# Binder notes: an antibody Fv against a DUF3850 domain-containing protein

The target is a DUF3850 domain-containing protein from *Acetobacter*; the sequence shown may be one domain of it. The binder is an antibody Fv, with a heavy chain (H:) and a light chain (L:).

Target sequence: MEHPSRREGVRHKLKIKPSYFAALKRGEKTCEIRLNDRDYRVGDVLDFAPIRDDGTYTGEVATYGVSHVLKDFEGLAEGYVALSLR

Starting binder, VH then VL: VH: EVQLVESGPALVKPTQTLTLTCSFSGFSVDSPLLHISWIRQPPGKALEWLALIGLPPKPGYITYSSSLKTRLTISKDTSKSQVVLTMTNMDPVDTATYYCARGYDTEDHFDIRFDLWGRGTLVTVSS VL: QPVLTQPPSASGTPGQRVTISCSGSSSSVEGNLVSWYQQVPGTAPKLLIYGSNKRPSGVPDRFSGSKSATSASLAISGLQSEDEADYYCAAIDLSIDIEVVFGGGTKLTVL

In silico complex, binder last:
């Protein structure tokens, strides 16, 4: 019997506000809450691209791994997950 | 009726500036993720995206094809339900059918979809 | 301008399953969502798939999409003669700024 295969980590390119991007880079922000429309899993990689309120891209990217996924938690809106970042 | 209609000249001479208008109707423009793009297709060739402008409420949401951006200007007049593209210094290689298309993106990630297209307008640039 | 790579042609007989690939770079397909368009000759393109694997209302479920790291795939099962068309993929490319890139297109022939 084959062991159930584990999905290889998937890369996701995500938009983020520049202020949150700066907090990520400073190590102050370590969590993301998002609609789980991409089936986020531990081992996935998130590439954050800061997008200003006027829609312009700053040209920067910061990359973090997903170390934990909190889902189906009463304090989260339906379908949302909290992603721990490392 | 939900539709987009392109208008502009059928024939342009080399070096002239092309001005195209996309008139849209039959849908609300109050979605924050709604946009209009211009996309062209030379005869027998692939689609090529040119420019995108966000509709209200996000003024200033504009992006251009990096290879053509010095020749392109996109603007909107939502009171007239129009988006306008200008393309300077036209050349015979710019002969194509020009489409406008409505699209949606998402706030959280890079997801683009063009769910409504105009019929297109053929612009011929004579040599 | 960046272009996503598609096979220039594909073919099948009625009732068969055909797949069309779309590949790109780390700046375009990897980590981003892909959409697919059908273009019958002489007409404007029509959205078939968005979000890599979602169908808009009115698109038959025999059209499906999937995605791996740097590649996306459109599958057409139960091939029908009206499926003869050109097919394009599209994604956002981030190598310079935010821009949309299309594939080179695939001409599907139903034999």
């Amino acid at each position: 019997m084959e062991h159930p295969s584990r999905r290889e980590g998937v890369r996701h390119k995500l938009k983020i506000k520049p202020s949150y991007f700066a907090a990520l880079k400073r190590g102050e922000k370590t969590c993301e809450i998002r609609l789980n429309d991409r089936d986020y899993r531990v081992g996935d990689v998130l590439d954050f691209a800061p997008i200003r309120d006027d829609g312009t891209y700053t040209g920067e990217v910061a990359t973090y791994g997903v170390s934990h996924v909190l889902k189906d938690f009463e304090g989260l809106a339906e379908g949302y997950v909290a992603l721990s970042l490392r | 009726e939900v539709q987009l209609v392109e208008s502009g000249p059928a024939l342009v001479k080399p070096t002239q500036t092309l001005t195209l208008t996309c008139s849209f109707s039959g849908f609300s423009v109050d979605s924050p993720l709604l946009h209009i793009s211009w996309i062209r297709q030379p005869p027998g060739k692939a689609l090529e995206w040119l420019a995108l402008i966000g509709l209200p409420p996000k003024p200033g949401y504009i992006t251009y094809s990096s290879s053509l951006k010095t020749r392109l200007t996109i603007s909107k007049d939502t009171s007239k339900s129009q988006v306008v593209l200008t393309m300077t210094n036209m050349d015979p290689v710019d002969t194509a059918t020009y489409y406008c298309a409505r699209g949606y993106d998402t706030e959280d990630h890079f997801d683009i979809r063009f769910d409504l297209w105009g019929r297109g307008t053929l612009v011929t640039v004579s040599s | 301008q960046p272009v996503l790579t598609q096979p220039p042609s594909a073919s099948g007989t009625p009732g068969q399953r055909v797949t069309i690939s779309c590949s790109g770079s780390s700046s375009s397909v990897e980590g981003n969502l892909v959409s697919w368009y059908q273009q019958v000759p002489g007409t404007a393109p029509k959205l078939l798939i968005y979000g890599s694997n979602k169908r808009p209302s009115g698109v038959p479920d025999r059209f499906s999409g999937s995605k791996s790291a740097t590649s996306a795939s459109l599958a057409i099962s139960g091939l029908q003669s009206e499926d003869e068309a050109d097919y394009y993929c599209a994604a956002i490319d981030l190598s310079i700024d935010i821009e949309v890139v299309f594939g080179g297109g695939t001409k599907l022939t139903v034999l």

Numbering runs sequentially along each chain as shown, not by an antibody scheme. All structures here were modelled, and whether a mutation helped, hurt or did nothing was likewise computed, never measured.

## The site

The modelled site centred on a target strand running from Arg11 to Lys15, rich in positive charge. Beside it lay target Arg34, Ala49 and Ile51 on other strands, and two loops, one with Asp37 and Arg38, the other spanning Asp54 to Gly59.

In the starting design, CDR-H3 covered much of this strand. H:Asp105 formed a salt bridge with target Lys15, H:Phe110 lay over target Lys13, Lys15, Ala49 and Ile51, and H:His109 sat by target Leu14, Asp37 and Arg38. From CDR-L1, L:Glu30 paired with target Arg11, while the backbones of L:Ser26, L:Glu30 and L:Gly31 hydrogen-bonded to target Lys13.

Each variant below was built on the working design, which was replaced only when a variant was predicted to be better.

## 1. H:V29L and H:T106S

The pair H:V29L (CDR-H1) and H:T106S (CDR-H3) was predicted to be beneficial, and both mutations were carried forward. Residue H:29 had no lasting contact with the target before or after. At H:106, the backbone hydrogen bond to target Lys15 was kept as Thr became the smaller Ser. These contacts do not explain the gain, nor show which mutation mattered.

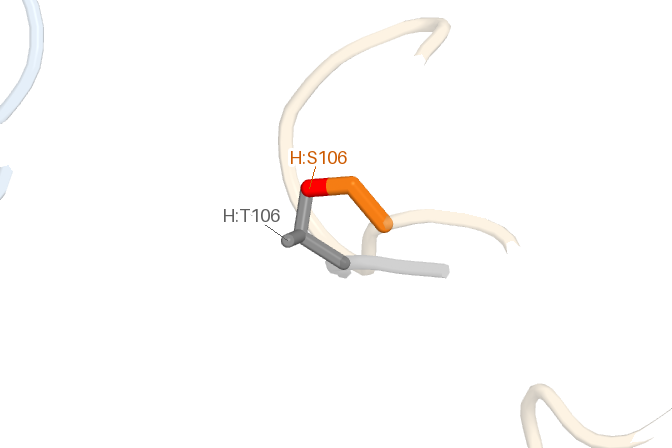
H:T106S in close-up, with the old side chain gray and the new one orange; no target residue, which would be blue, is close enough to be drawn. The close-ups each come from a single predicted structure, whose polar contacts are dashed; only those that persist from model to model count as bonds in the text.

## 2. H:H109R and L:L33W

With H:H109R in CDR-H3 and L:L33W in CDR-L1, the variant was less likely to bind, by the model. H:His109 had hydrogen-bonded to target Asp37 and rested on target Arg38; H:Arg109 made a salt bridge with Asp37 instead. L:Trp33 lay more fully against Arg38 than L:Leu33 had. A likely cost is the new positive charge so near target Arg38, though the two mutations were not separated.

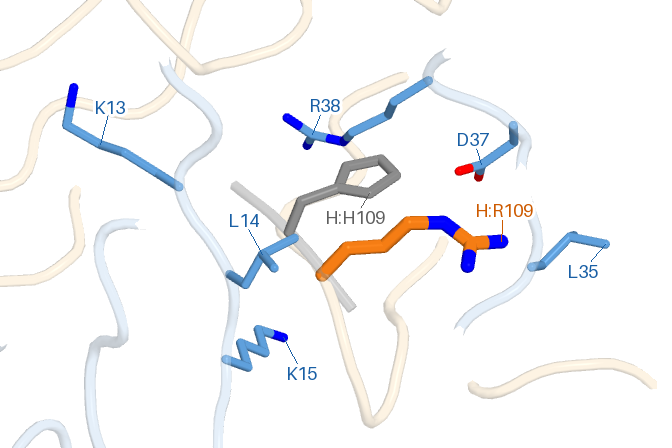
H:H109R in close-up, with target Lys13, Leu14, Lys15, Leu35, Asp37 and Arg38.

## 3. L:S27N and L:E30D

L:S27N and L:E30D, both in CDR-L1, gave a variant predicted to be beneficial, and it became the working design. L:Asn27 touched target Lys13 only lightly, as L:Ser27 had. L:Asp30 kept the salt bridge with target Arg11 and the backbone hydrogen bond to Lys13, plausibly because Asp carries the same charge as Glu on a shorter side chain. Elsewhere, H:His109 gained contact with target Asp37 and a hydrogen bond to Arg38. The source of the improvement remains unclear.

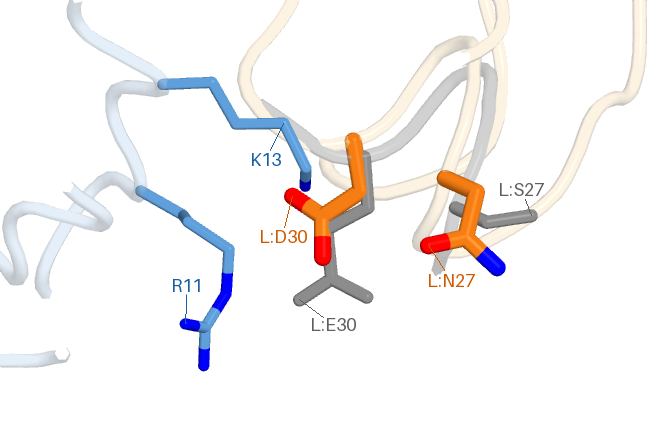
L:E30D and L:S27N in close-up, with target Arg11 and Lys13.

## 4. H:S106W

H:S106W, made alone, was predicted to be strongly deleterious. The backbone hydrogen bond from H:106 to target Lys15 survived, so the listed contacts do not account for the drop. One inference is that Trp placed a large, mostly nonpolar side chain where no target residue was near enough to cover it.

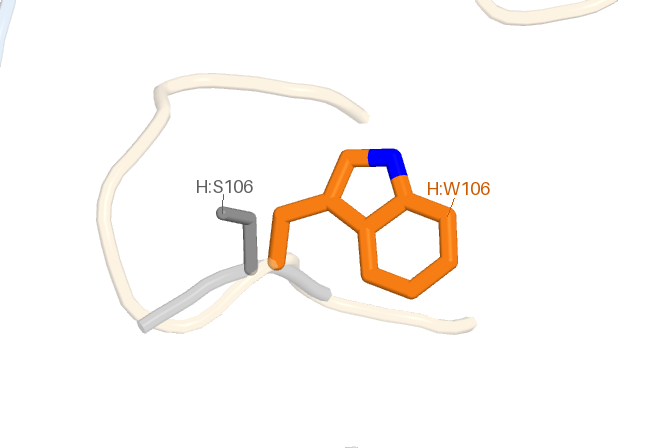
H:S106W in close-up; no target residue is close enough to be drawn.

## 5. H:H109E and L:L94W

Combining H:H109E (CDR-H3) with L:L94W (CDR-L3) made binding much less likely, by the model. H:His109 had hydrogen-bonded to target Asp37 and Arg38. H:Glu109 formed a salt bridge with Arg38 but brought a second negative charge close to Asp37, a probable source of repulsion. L:Trp94 stayed against target Lys13 but exchanged Tyr57 for Asp47, Ala49 and Val61. The share of each mutation is unknown.

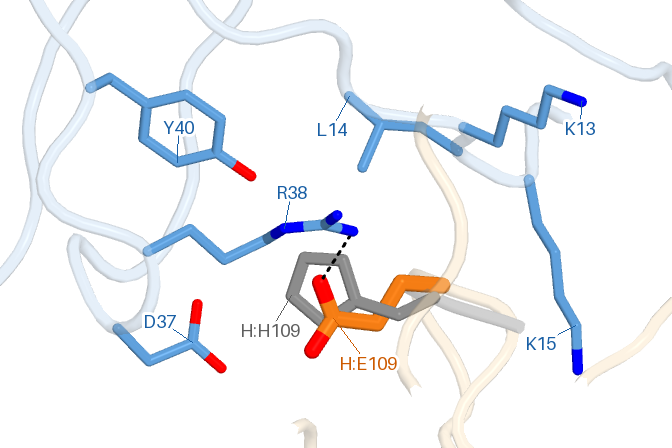
H:H109E in close-up, with target Lys13, Leu14, Lys15, Asp37, Arg38 and Tyr40.

## 6. H:F110I

The single mutation H:F110I was predicted to be strongly deleterious. H:Phe110 had covered target Lys13, Leu14, Lys15, Ala49 and Ile51. H:Ile110 still lay against Lys15 and gained a backbone-to-backbone hydrogen bond with Lys13, but the binder moved in the model, and H:His109 lost its contacts with Asp37. Ile is smaller than Phe and has no aromatic ring, so it probably filled this patch less well.

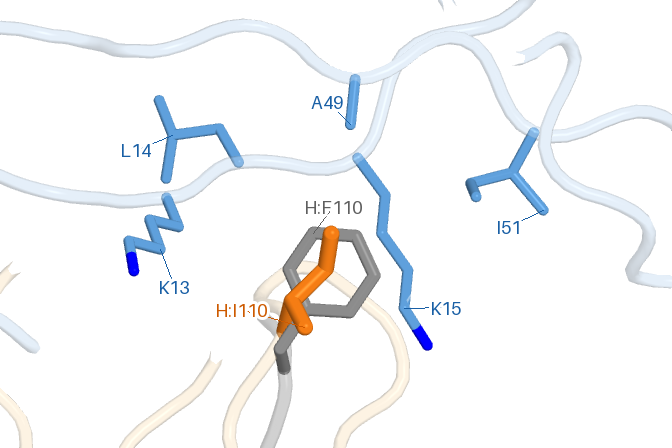
H:F110I in close-up, with target Lys13, Leu14, Lys15, Ala49 and Ile51.

## 7. H:S106N and H:D108G

H:S106N and H:D108G, both in CDR-H3, were together predicted to be neutral, and the working design was left alone. The backbone of H:106 still hydrogen-bonded to target Lys15, and that of H:108 to Lys15 and Arg34. What disappeared was the salt bridge between H:Asp108 and Arg34, since Gly has no charged side chain. The model seemed to put little value on that bridge, unless H:S106N compensated for it.

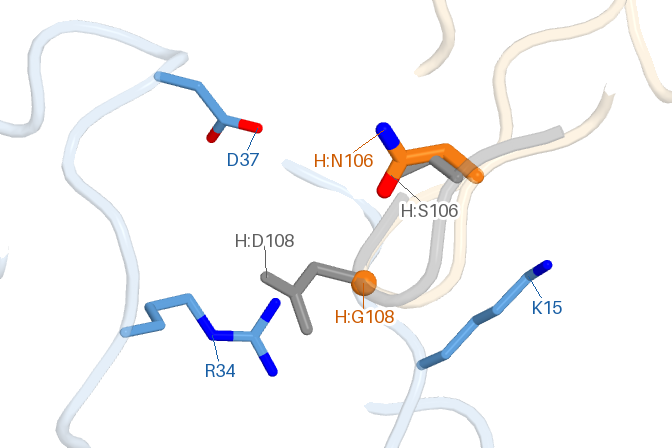
H:D108G and H:S106N in close-up, with target Lys15, Arg34 and Asp37.

## 8. L:L94F

L:L94F, in CDR-L3, left the variant less likely to bind, by the model. Both L:Leu94 and L:Phe94 rested on target Lys13 and Tyr57, so the local contacts looked alike. The difference appeared across the interface, where H:His109 lost its contacts with target Asp37 and its hydrogen bond to Arg38. The larger Phe may have pushed the chains into a slightly different fit.

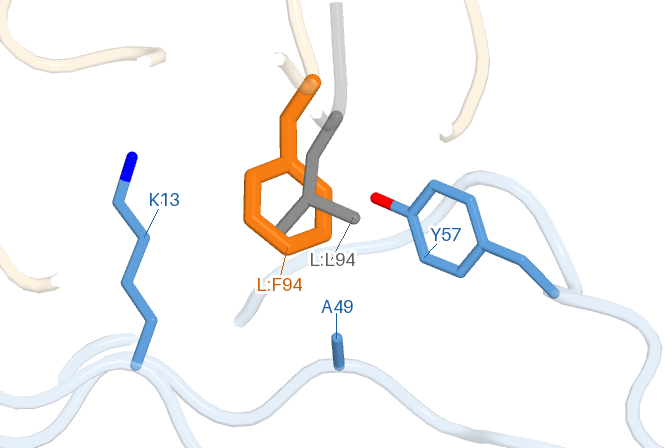
L:L94F in close-up, with target Lys13, Ala49 and Tyr57.

## 9. H:S106I and H:F110K

The CDR-H3 pair H:S106I and H:F110K was predicted to be strongly deleterious, and the model gave no dependable bound arrangement. The working design had H:Phe110 over target Lys13, Leu14, Lys15, Ala49 and Ile51. Lys at that position would set a positive charge beside two target lysines, a plausible cause of the loss. H:S106I may have contributed too.

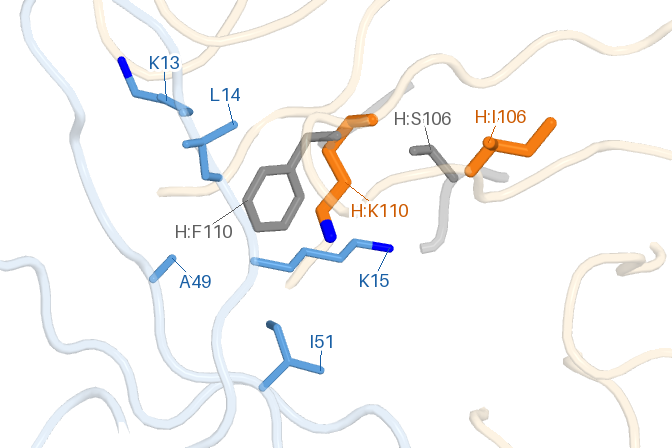
H:F110K and H:S106I, laid onto the earlier design's pose, with target Lys13, Leu14, Lys15, Ala49 and Ile51.

## 10. H:E107T and L:G31Y

H:E107T (CDR-H3) and L:G31Y (CDR-L1) together made binding much less likely, by the model, which could not place the variant reliably. H:Glu107 had only grazed target Lys15. L:Gly31 had been more involved, its backbone hydrogen-bonded to target Lys13 and Arg38. A bulky Tyr could well have disturbed that close approach, but this pairing cannot prove it.

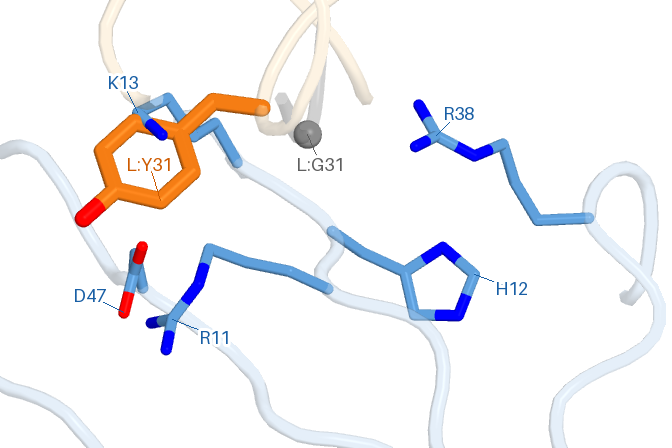
L:G31Y, laid onto the earlier design's pose, with target Arg11, His12, Lys13, Arg38 and Asp47.

## 11. H:F110N and L:N32R

For H:F110N (CDR-H3) with L:N32R (CDR-L1), the prediction was strongly deleterious, again without a trustworthy pose. H:Phe110 had covered the target's Lys13 to Lys15 stretch along with Ala49 and Ile51, and L:Asn32 had rested on Lys13. The small, polar Asn probably could not replace the ring of Phe, while L:Arg32 would add positive charge near a lysine. Either mutation could have done the damage.

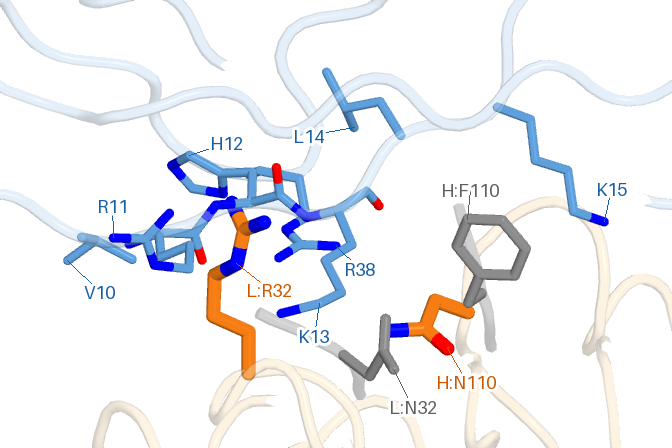
H:F110N and L:N32R, laid onto the earlier design's pose, with target Val10, Arg11, His12, Lys13, Leu14, Lys15 and Arg38.

## 12. H:F110L and L:G31Q

H:F110L and L:G31Q formed a variant much less likely to bind, by the model, with its placement on the target left uncertain. Leu is nonpolar like Phe but lacks the aromatic ring that had spread over target Lys13, Leu14, Lys15, Ala49 and Ile51. Gln, for its part, put a side chain where L:Gly31 had met target Lys13 and Arg38 through its backbone. The result does not divide the blame.

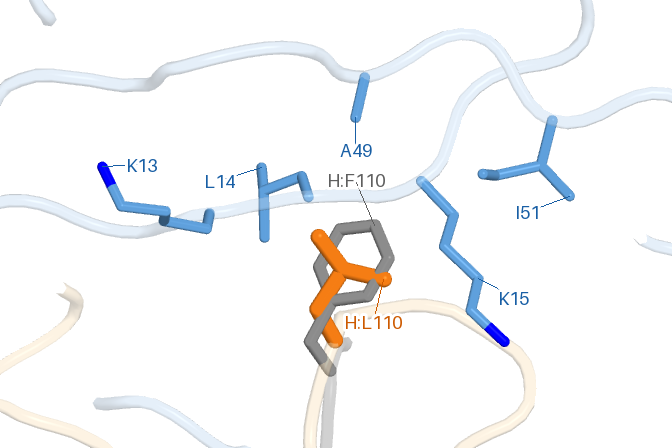
H:F110L in close-up, with target Lys13, Leu14, Lys15, Ala49 and Ile51.

## 13. H:D105I and L:G31L

Joining H:D105I (CDR-H3) to L:G31L (CDR-L1) was predicted to be strongly deleterious, and no bound pose could be relied on. H:Asp105 had held a salt bridge with target Lys15, which uncharged Ile cannot form. L:Leu31 also replaced the Gly whose backbone had bonded to target Lys13 and Arg38. Losing the charge pair is a reasonable partial explanation, with the light-chain mutation still entangled in it.

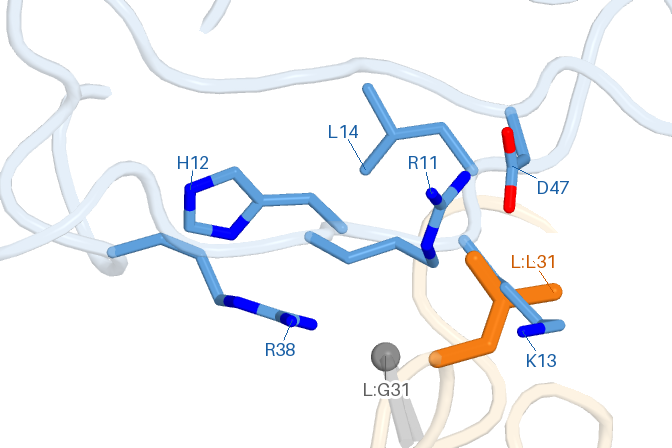
L:G31L, laid onto the earlier design's pose, with target Arg11, His12, Lys13, Leu14, Arg38 and Asp47.

## 14. H:H109L and L:L94T

The variant with H:H109L (CDR-H3) and L:L94T (CDR-L3) was much less likely to bind, by the model, and its pose was not credible enough to read contacts from. H:His109 had hydrogen-bonded to target Asp37 and Arg38, which the side chain of Leu cannot do. L:Leu94 had covered target Lys13 and Tyr57, and Thr offers less nonpolar surface there. The two effects cannot be told apart.

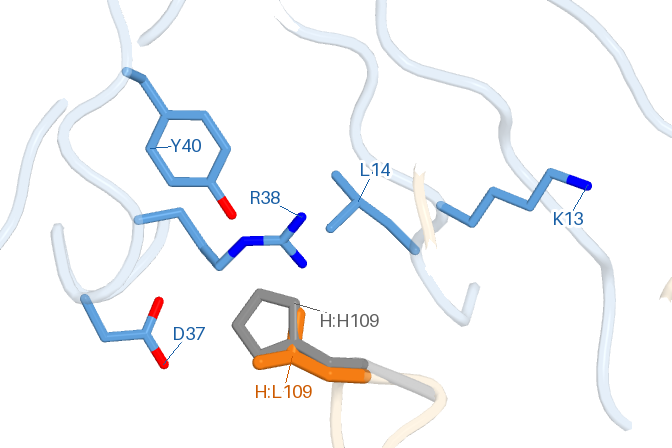
H:H109L in close-up, with target Lys13, Leu14, Asp37, Arg38 and Tyr40.

## 15. H:S106R

H:S106R, tested alone, was predicted to be neutral, so Ser stayed in the working design. The backbone hydrogen bond to target Lys15 persisted, and H:Arg106 added a salt bridge with target Asp37. Against that, H:His109 no longer lay against Asp37, and H:Asp108 came close to it with a like charge. Gains and losses may simply have cancelled.

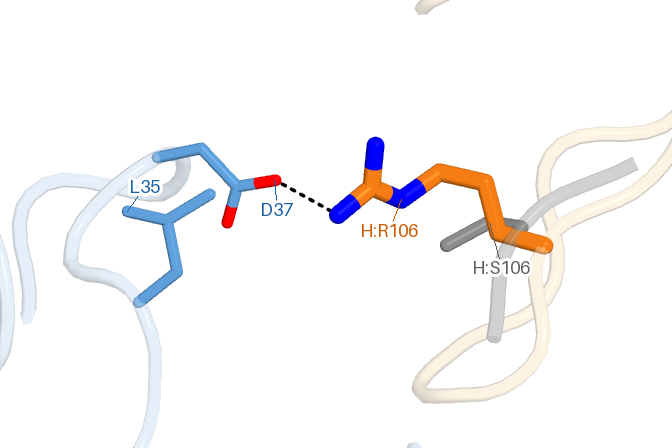
H:S106R in close-up, with target Leu35 and Asp37.

## 16. L:S26G

The lone CDR-L1 mutation L:S26G was predicted to be strongly beneficial and entered the working design. L:Ser26 had hydrogen-bonded to target Lys13 through its backbone; L:Gly26 made no steady contact. Other residues took up new ones: L:Asn32 hydrogen-bonded to Lys13, and the backbones of H:His109 and L:Leu94 to target Lys15 and Tyr57. H:His109 gave up its contacts with Asp37 and its hydrogen bond to Arg38. Gly is small and flexible, which may have let the loop settle differently.

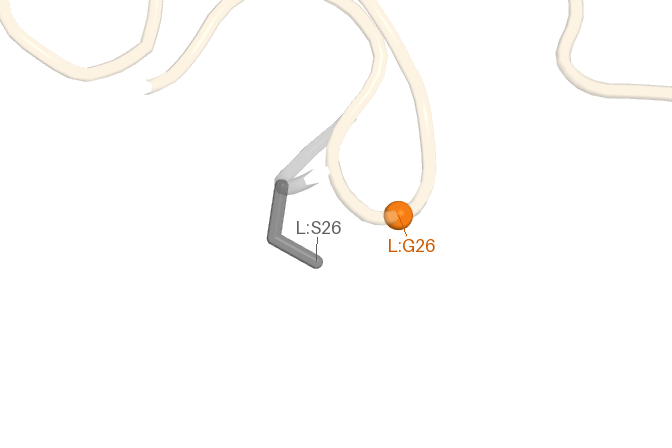
L:S26G, with the old binder laid onto the new pose; no target residue is close enough to be drawn.

## 17. H:H109Y

H:H109Y on its own was predicted to be deleterious. H:His109 now lay against target Leu14, with its backbone hydrogen-bonded to Lys15. H:Tyr109 lost that backbone bond, yet it touched Leu14, Asp37 and Arg38 and hydrogen-bonded to Asp37. More contacts did not mean a better prediction; the larger Tyr ring may have fitted less comfortably.

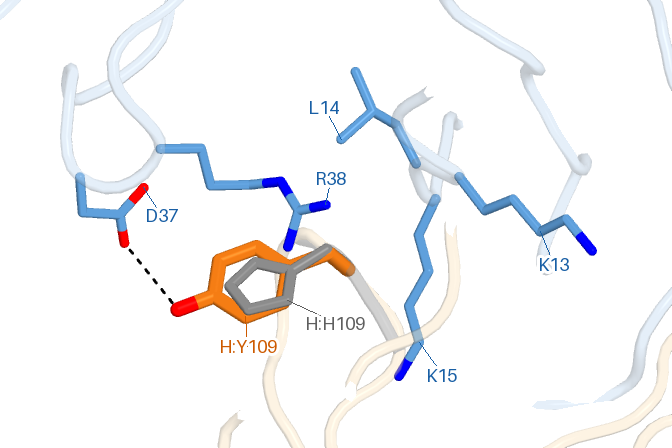
H:H109Y in close-up, with target Lys13, Leu14, Lys15, Asp37 and Arg38.

## 18. H:E107P and H:H109Y

Adding H:E107P to H:H109Y, both in CDR-H3, gave a variant that was less likely to bind than the working design, by the model. H:Pro107 touched target Lys15 as lightly as H:Glu107 had. H:Tyr109 this time kept the backbone hydrogen bond to Lys15 and also hydrogen-bonded to Asp37 and Tyr40. Retaining the backbone bond was therefore not enough, which leaves the bulk of Tyr as a possible problem.

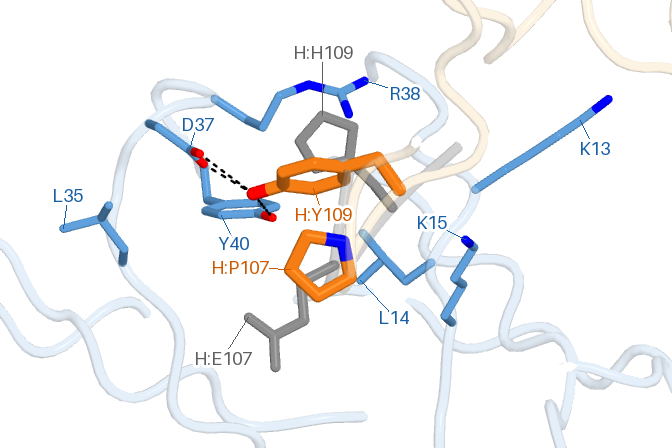
H:H109Y and H:E107P in close-up, with target Lys13, Leu14, Lys15, Leu35, Asp37, Arg38 and Tyr40.

## The final design

The best design overall was the working design from variant 16. It carried H:V29L, H:T106S, L:S26G, L:S27N and L:E30D, and was predicted to be far better than the start.

Final binder, VH then VL: VH: EVQLVESGPALVKPTQTLTLTCSFSGFSLDSPLLHISWIRQPPGKALEWLALIGLPPKPGYITYSSSLKTRLTISKDTSKSQVVLTMTNMDPVDTATYYCARGYDSEDHFDIRFDLWGRGTLVTVSS VL: QPVLTQPPSASGTPGQRVTISCSGSGNSVDGNLVSWYQQVPGTAPKLLIYGSNKRPSGVPDRFSGSKSATSASLAISGLQSEDEADYYCAAIDLSIDIEVVFGGGTKLTVL

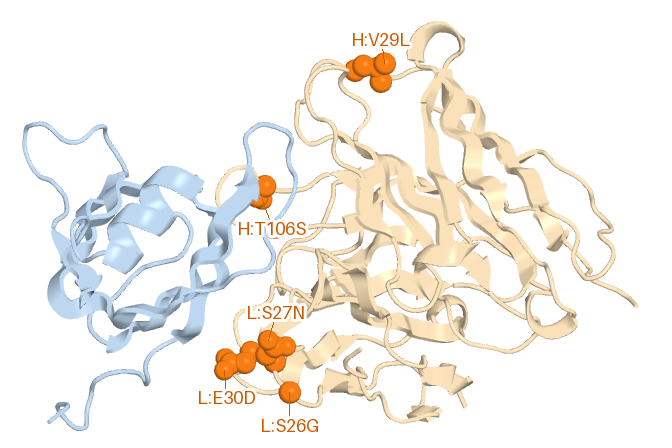
The whole final complex, with the target pale blue, the binder pale orange and the side chains that differ from the start as orange spheres.

## What this target wants from a binder

The predictions favor a CDR-H3 that sets an aromatic side chain on the nonpolar patch around target Lys13, Lys15, Ala49 and Ile51. Phe held that place at H:110: Ile alone was much worse, and Leu, Asn and Lys failed in pairs. Acidic side chains suit the basic strand, with H:Asp105 facing Lys15 and L:Asp30 facing Arg11, though neither was tested by a mutation of its own that removed the charge. The charge of H:Asp108 appeared dispensable.

At H:109, His was preferred. Tyr was worse alone, and Arg, Glu and Leu did badly in combinations. At H:106, Ser, Asn and Arg looked acceptable, the Asn only as part of a pair, whereas a large nonpolar Trp is best avoided.

On the light chain, Gly at L:26 brought the clearest gain. Gly at L:31 is probably worth keeping, since Tyr, Gln and Leu all failed there, though always beside a second mutation. Leu at L:94 was favored over Phe, with Trp and Thr doubtful. Above all, extra contacts near target Asp37 and Arg38 were a poor guide to the predicted outcome.